# Point mutations in a minibinder against a Seryl_tRNA_N domain-containing protein

Target, a Seryl_tRNA_N domain-containing protein from Strongyloidea (possibly a single domain of it): MTCTIPGHSGRLSLKIEDSHRAEFVSRLQRLLKKSEERREKFQGKAEKYESIVARDRQEGKVKPHIIEKNEKKASQARGAAKGAEEEMMRLQVLLKEISA

Starting binder, 80 residues: SKEEREAREALEKLVKKAKKVAGSDRLISVAVFILEAVFALDNLPYQNISEELKEEIAEIIRFHLKRAGETVEKIQAAMQ

Predicted starting complex, target first:
């Protein structure tokens, strides 16, 4: 079977022996599960810091550098969740291609 | 960073080498490693760690990509 792996400068087409299909699928499924867990973790973290920042801004009694620190944490968590979602999508495409 | 750019260049070289050995039963580990390297590099900007540590991680990724390329070259030679 042929597997097309997306890369940064193009696509990689690899021929994988059919006798190894089940192993490759299993490894991709483990990667997918890890990506799902990371997305959920970072989405929760982003929501937490976004709530803290919103509360602190409304109260107006928190030092600006503390708010800025938490805004950075929220932004990094939101970006990490998006990255994990993109990984999930890439893995789902690969798993669909292997099953076709 | 310079280290991240060099790691992405090493990834591209590994991808090109792996294409030359199509049909090898040894490619599963290489294919999974390429995916992991793509994910690790793409996720690096979002990690909450120092820029120095990001550079160290990118250097480690580049080192392993280079060694994987050497393994692919050995597989290619053995297919003769």
């Amino acid at each position: 079977m042929t597997c097309t792996i997306p890369g940064h400068s193009g696509r990689l087409s690899l021929k994988i022996e059919d006798s190894h299909r089940a192993e490759f699928v299993s490894r991709l499924q483990r990667l997918l599960k890890k990506s799902e867990e990371r997305r959920e973790k970072f989405q929760g973290k982003a929501e937490k810091y976004e709530s803290i920042v919103a509360r602190d801004r409304q109260e107006g009694k928190v030092k600006p550098h503390i708010i800025e620190k938490n805004e950075k944490k929220a932004s990094q968590a939101r970006g990490a969740a998006k990255g994990a979602e993109e990984e999930m999508m890439r893995l789902q495409v690969l798993l669909k291609e292997i099953s076709a | 960073s310079k280290e991240e750019r060099e790691a992405r260049e090493a990834l591209e070289k590994l991808v090109k080498k792996a294409k030359k050995v199509a049909g090898s039963d040894r490619l599963i580990s290489v294919a999974v490693f390429i995916l992991e390297a793509v994910f690790a590099l793409d996720n690096l900007p979002y990690q909450n760690i120092s820029e120095e540590l990001k550079e160290e991680i990118a250097e480690i990724i580049r080192f392993h990509l280079k060694r994987a390329g050497e393994t692919v070259e050995k597989i290619q030679a053995a297919m003769q």

The site combined a strand region around target Leu12 with a helical surface bearing Phe24, Arg27, Leu31, Arg90 and Leu91. The starting binder covered it mainly with helix 2. All structures and outcomes were computed, and none was confirmed by experiment. Every mutation was made in the binder and compared with the running best.

## 1. p.Arg8Leu

Arg8, in helix 1, lay against target His8. With leucine there, the modelled interaction was essentially unchanged, and the starting design was retained. Leu8 only grazed target Ser9, suggesting that the original contact was dispensable.

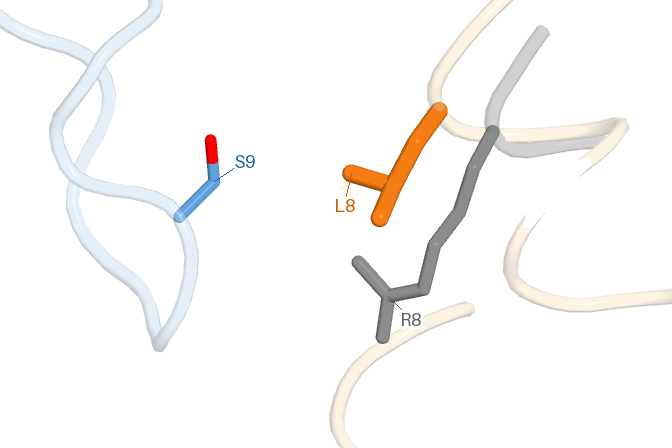
p.Arg8Leu near target Ser9, with the old binder overlaid on the new pose (old side chain gray, new one orange, target residues blue). These views use one predicted model apiece and draw its polar contacts as dashes; the discussion ignores those that don't recur across predictions.

## 2. p.Phe39Met

Phe39, in helix 2, packed against target Glu87, Arg90 and Leu91. Methionine was computed to be unfavorable. The variant could not be placed with confidence, perhaps because a flexible chain supported this patch less well than a broad, rigid ring.

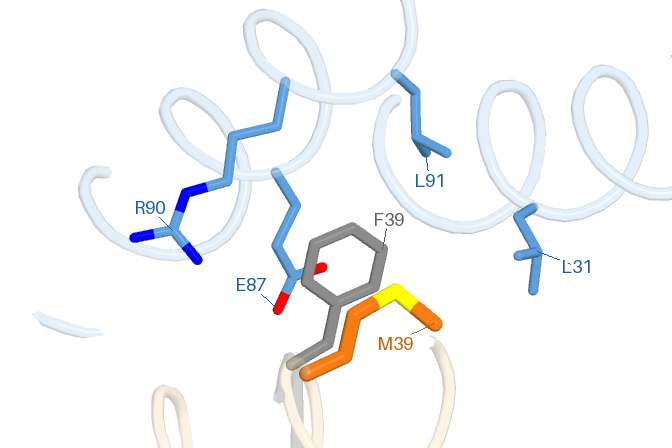
p.Phe39Met overlaid on the earlier pose, with target Leu31, Glu87, Arg90 and Leu91.

## 3. p.Ile28His

Ile28, early in helix 2, contacted target Ile16, His20 and Phe24. Predicted affinity was lower with histidine. Its position was uncertain, but a polar ring probably suited this largely hydrophobic pocket poorly.

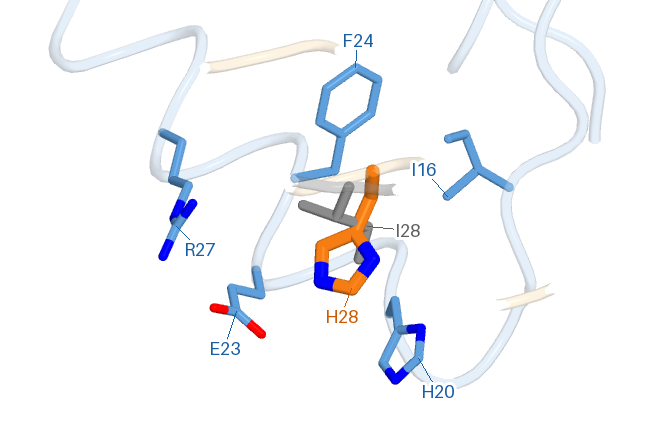
p.Ile28His with target Ile16, His20, Glu23, Phe24 and Arg27.

## 4. p.Asn48Asp

Asn48, in the loop after helix 2, rested on target Gln76. Aspartate made the modelled interaction much stronger, and this variant became the running best. Asp48 formed a salt bridge with target Lys45, so adding negative charge at nearly constant size plausibly explained the gain. Meanwhile, binder Ile28 lost contact with target Ile16, and binder Phe39 with target Arg90.

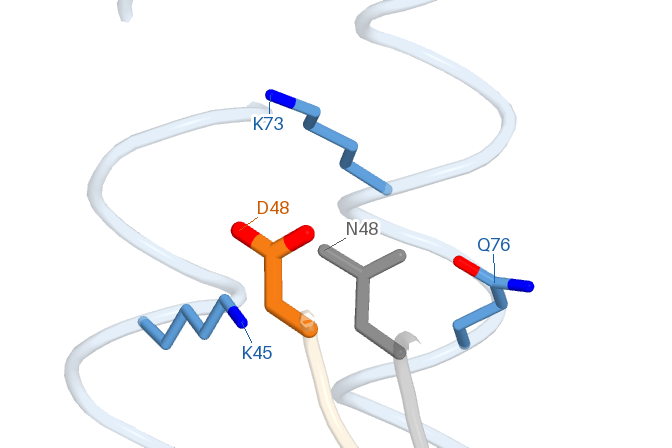
p.Asn48Asp with target Lys45, Lys73 and Gln76.

## 5. p.Asp42Arg

Asp42, in helix 2, had paired with target Arg90 in the starting design but had no stable partner in the running best. Arginine was far inferior by the score. No reliable pose emerged; repulsion between the new positive charge and target Arg90 was one possible cause.

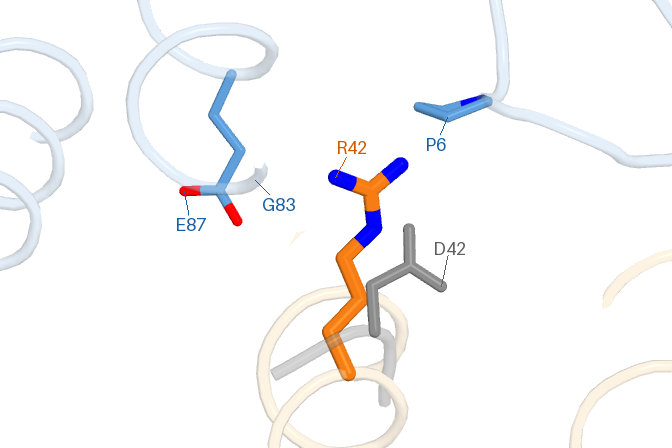
p.Asp42Arg overlaid on the earlier pose, with target Pro6, Gly83 and Glu87.

## 6. p.Tyr46Asn

Tyr46, at the end of helix 2, lay over target Gly79 and Ala80. The modelled interaction weakened with asparagine. Asn46 made no lasting contact, the binder shifted, and its Asp48 lost the salt bridge to target Lys45. Such small target residues leave a flat surface that the ring probably covered better.

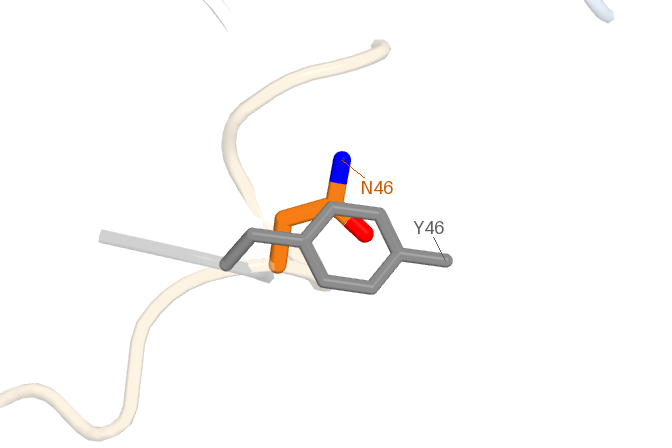
p.Tyr46Asn, with the old binder overlaid on the new pose and no target residue close enough to draw.

## 7. p.Val72Leu

Val72, in helix 3, had no persistent target contact. Predicted affinity was much lower with leucine. Leu72 also lacked a partner, and although the bridge from binder Asp48 to target Lys45 disappeared, local contacts did not explain the result.

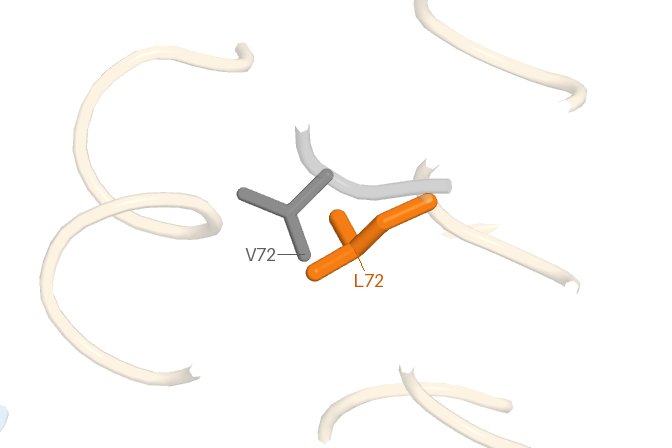
p.Val72Leu, with no target residue close enough to draw.

## 8. p.Tyr46Leu

Leucine next replaced the Tyr46 ring that covered target Gly79 and Ala80. This mutation was computed to be unfavorable. Leu46 merely brushed target Glu86, and the binder again moved. Together with the asparagine result, this suggested that the position needed the reach and flat shape of a ring, beyond hydrophobicity alone.

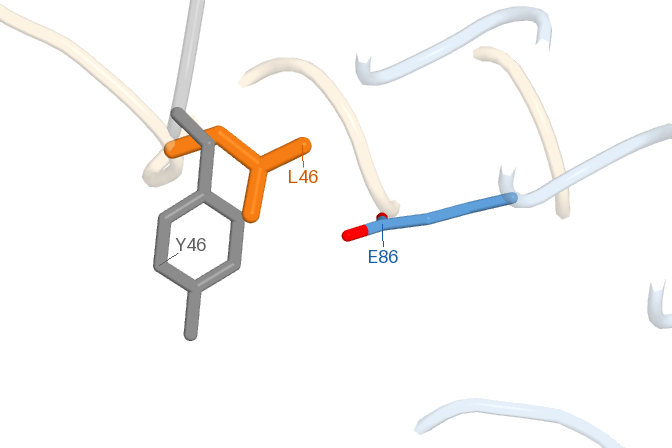
p.Tyr46Leu near target Glu86, with the old binder overlaid on the new pose.

## 9. p.Val32Ile

Val32, in helix 2, sat against target Phe24 and Arg27. The isoleucine variant was inferior by the score. Ile32 kept both contacts and also reached target Leu31, but binder Asp48 lost its salt bridge. The extra methyl group may have disturbed an already close fit.

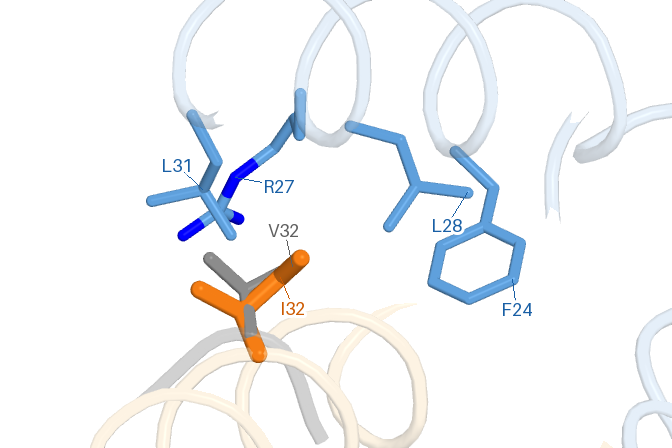
p.Val32Ile with target Phe24, Arg27, Leu28 and Leu31.

## 10. p.Glu36Ala

Glu36, in helix 2, leaned on target Leu31. Shortening it to alanine made the modelled interaction much weaker. The variant's placement was uncertain, leaving open whether the loss of side-chain packing or of charge mattered more.

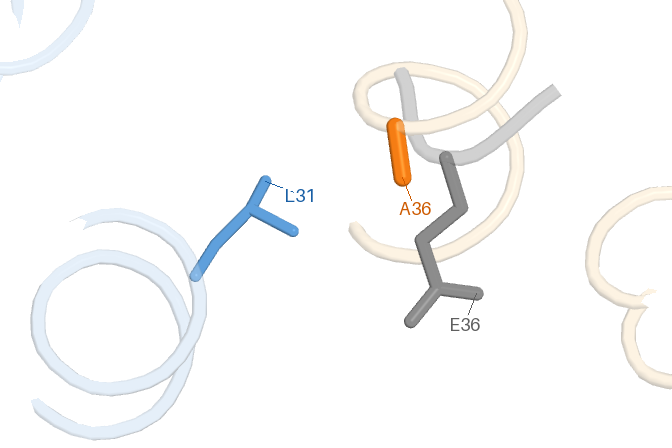
p.Glu36Ala with target Leu31.

## 11. p.Leu35Thr

Leu35, midway along helix 2, contacted target Leu31 and Leu94. Threonine was computed to be strongly unfavorable. No dependable pose was found. Being shorter, polar and less suited to helices, threonine probably filled this hydrophobic site poorly.

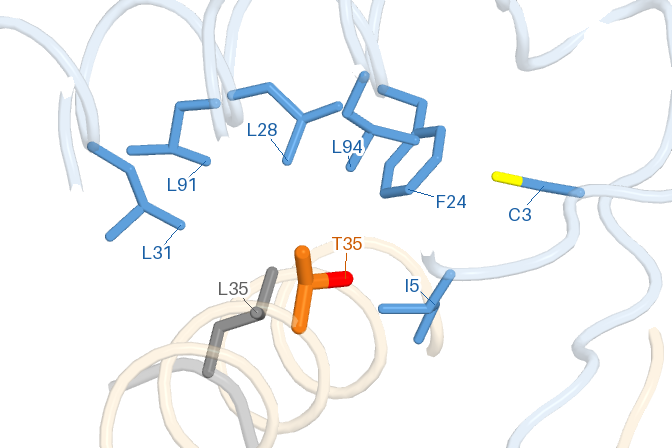
p.Leu35Thr with target Cys3, Ile5, Phe24, Leu28, Leu31, Leu91 and Leu94.

## 12. p.Ala22Glu

Ala22, in the loop after helix 1, lightly touched target Ser13, Leu14 and Lys15. Predicted affinity stayed about level with glutamate, which was not carried forward. Glu22 packed against target Lys15 and hydrogen-bonded to its backbone, but the binder shifted and lost contacts with target Leu12 and His20. The gains and losses may have cancelled.

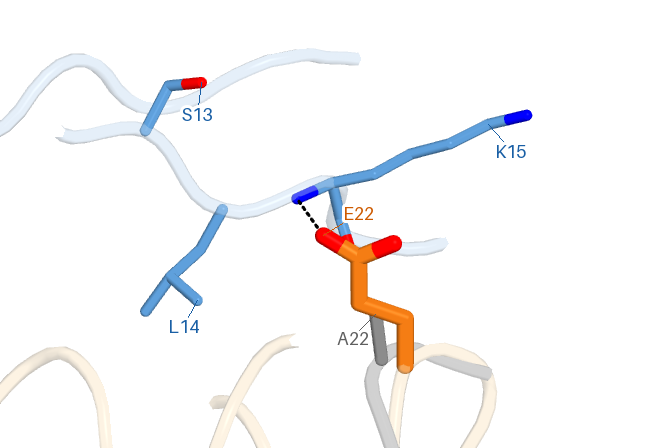
p.Ala22Glu with target Ser13, Leu14 and Lys15, the old binder overlaid on the new pose.

## 13. p.Gln47Leu

Gln47, in the loop after helix 2, had no stable target partner. The leucine variant was far superior by the score and became the running best, retaining Asp48. Leu47 itself only skimmed target Gln76, but the binder settled differently. Its Ile34 gained contact with target Leu12 and its Leu35 with target Pro6, while its Asp25 left target His20 and its Lys17 approached the like-charged target Lys34. The benefit was probably indirect, perhaps arising from the new hydrophobic packing.

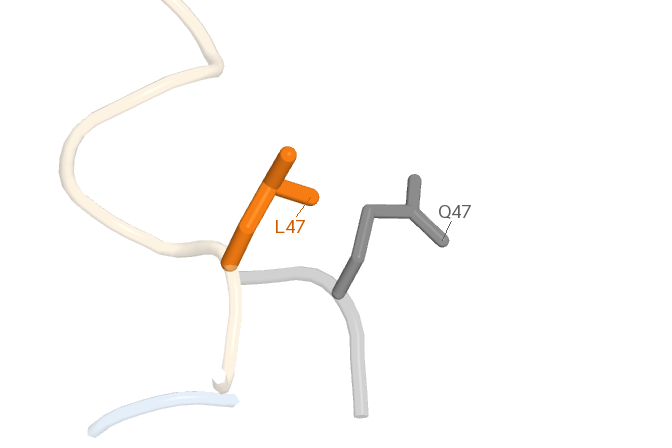
p.Gln47Leu, with no target residue close enough to draw.

## 14. p.Ala31Tyr

Ala31, in helix 2, faced target Phe24. With tyrosine, the modelled interaction became weaker. Tyr31 contacted target Leu12 and Leu14 instead, while binder Ile34 lost target Ile5 and binder Gln76 lost its hydrogen bond to the target Lys15 backbone. The bulky ring may have crowded the interface.

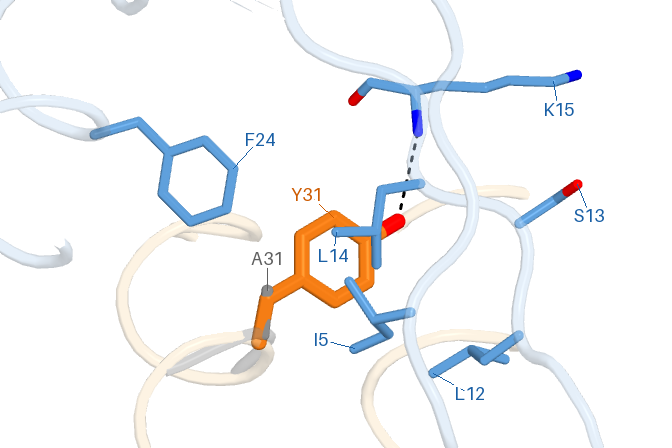
p.Ala31Tyr with target Ile5, Leu12, Ser13, Leu14, Lys15 and Phe24.

## 15. p.Arg26Phe

Arg26, in the loop before helix 2, made marginal contact with target Glu23. Phenylalanine gave lower predicted affinity. The ring found no consistent partner, and the mutation may have removed a loose attraction between opposite charges.

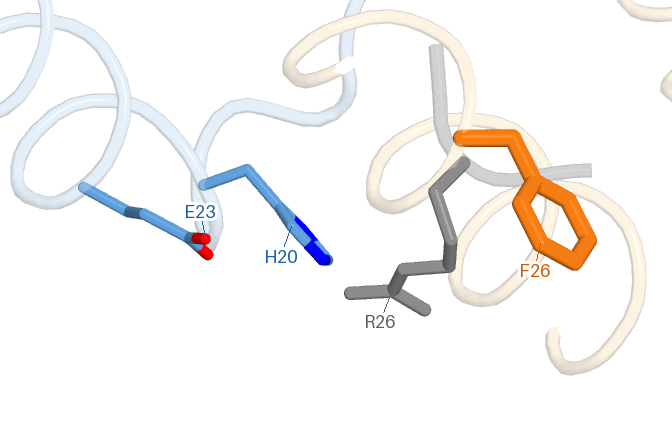
p.Arg26Phe with target His20 and Glu23.

## 16. p.Asp42Glu

In this running best, Asp42 again formed a salt bridge with target Arg90. Glutamate was computed to be about neutral and was not adopted. Glu42 preserved the bridge, which, alongside the arginine result, suggested that charge mattered more than length.

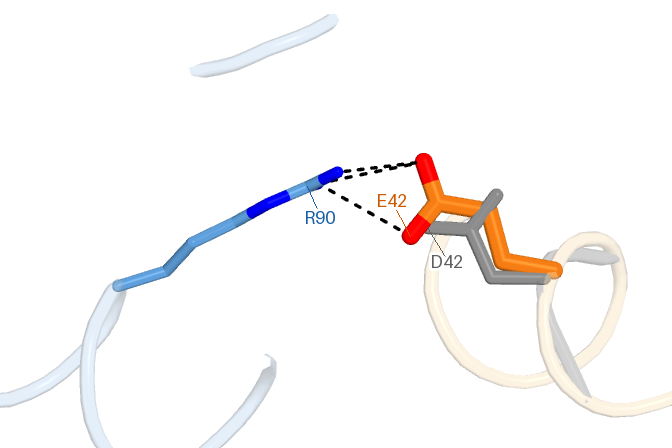
p.Asp42Glu with target Arg90.

## 17. p.Leu27Ile

Leu27, at the start of helix 2, packed against target Ile16. Isoleucine was comparable by the score, so the running best stood. Ile27 only grazed target Leu14 and Lys15, while binder Val72 gained contact with target Leu14, possibly compensating.

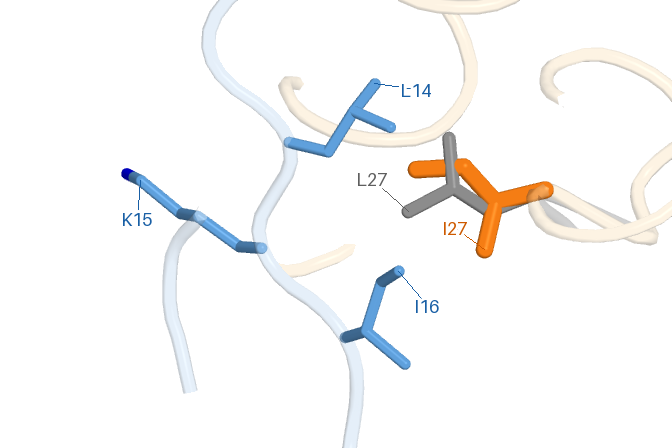
p.Leu27Ile with target Leu14, Lys15 and Ile16.

## Final design

The best design overall carried p.Gln47Leu/p.Asn48Asp: SKEEREAREALEKLVKKAKKVAGSDRLISVAVFILEAVFALDNLPYLDISEELKEEIAEIIRFHLKRAGETVEKIQAAMQ

Its predicted affinity was much higher than that of the starting design, and its interface was modelled with confidence. Neither mutated residue made a firm target contact in this model, and the earlier bridge to target Lys45 was no longer evident.

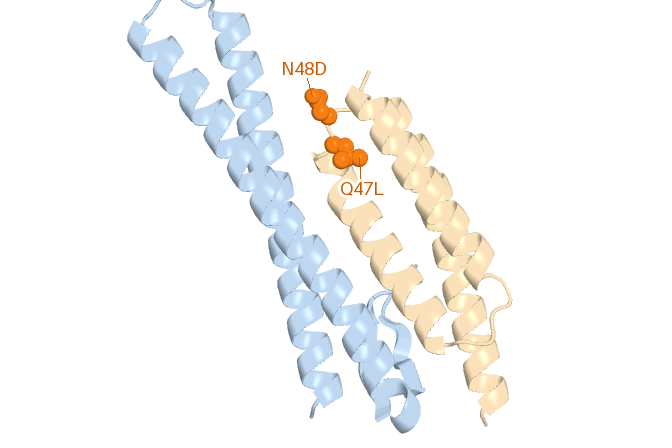
The final complex, with the target pale blue, the binder pale orange and the side chains from p.Gln47Leu/p.Asn48Asp as orange spheres.

## What the predictions favored

The predictions favored a closely fitted, largely hydrophobic face on binder helix 2. Ile28 and the small Ala31 and Val32 surrounded target Phe24, Leu35 met target Ile5, Pro6 and Leu31, and Glu36 also lay on target Leu31. Aromatic rings were preferred at binder position 39, against target Glu87 and Leu91, and at position 46, over target Gly79 and Ala80.

Around this core, the predictions favored either acidic residue at binder position 42, opposite target Arg90, together with Leu47 and Asp48 in the following loop and Arg26 near target Glu23. Binder positions 8, 22 and 27 tolerated the replacements tried.

The changes to avoid, by these predictions, were polar residues at binder positions 28 and 35, added bulk at 31, 32 and 72, truncation at 36, loss of the rings at 39 and 46, and a positive charge at 42.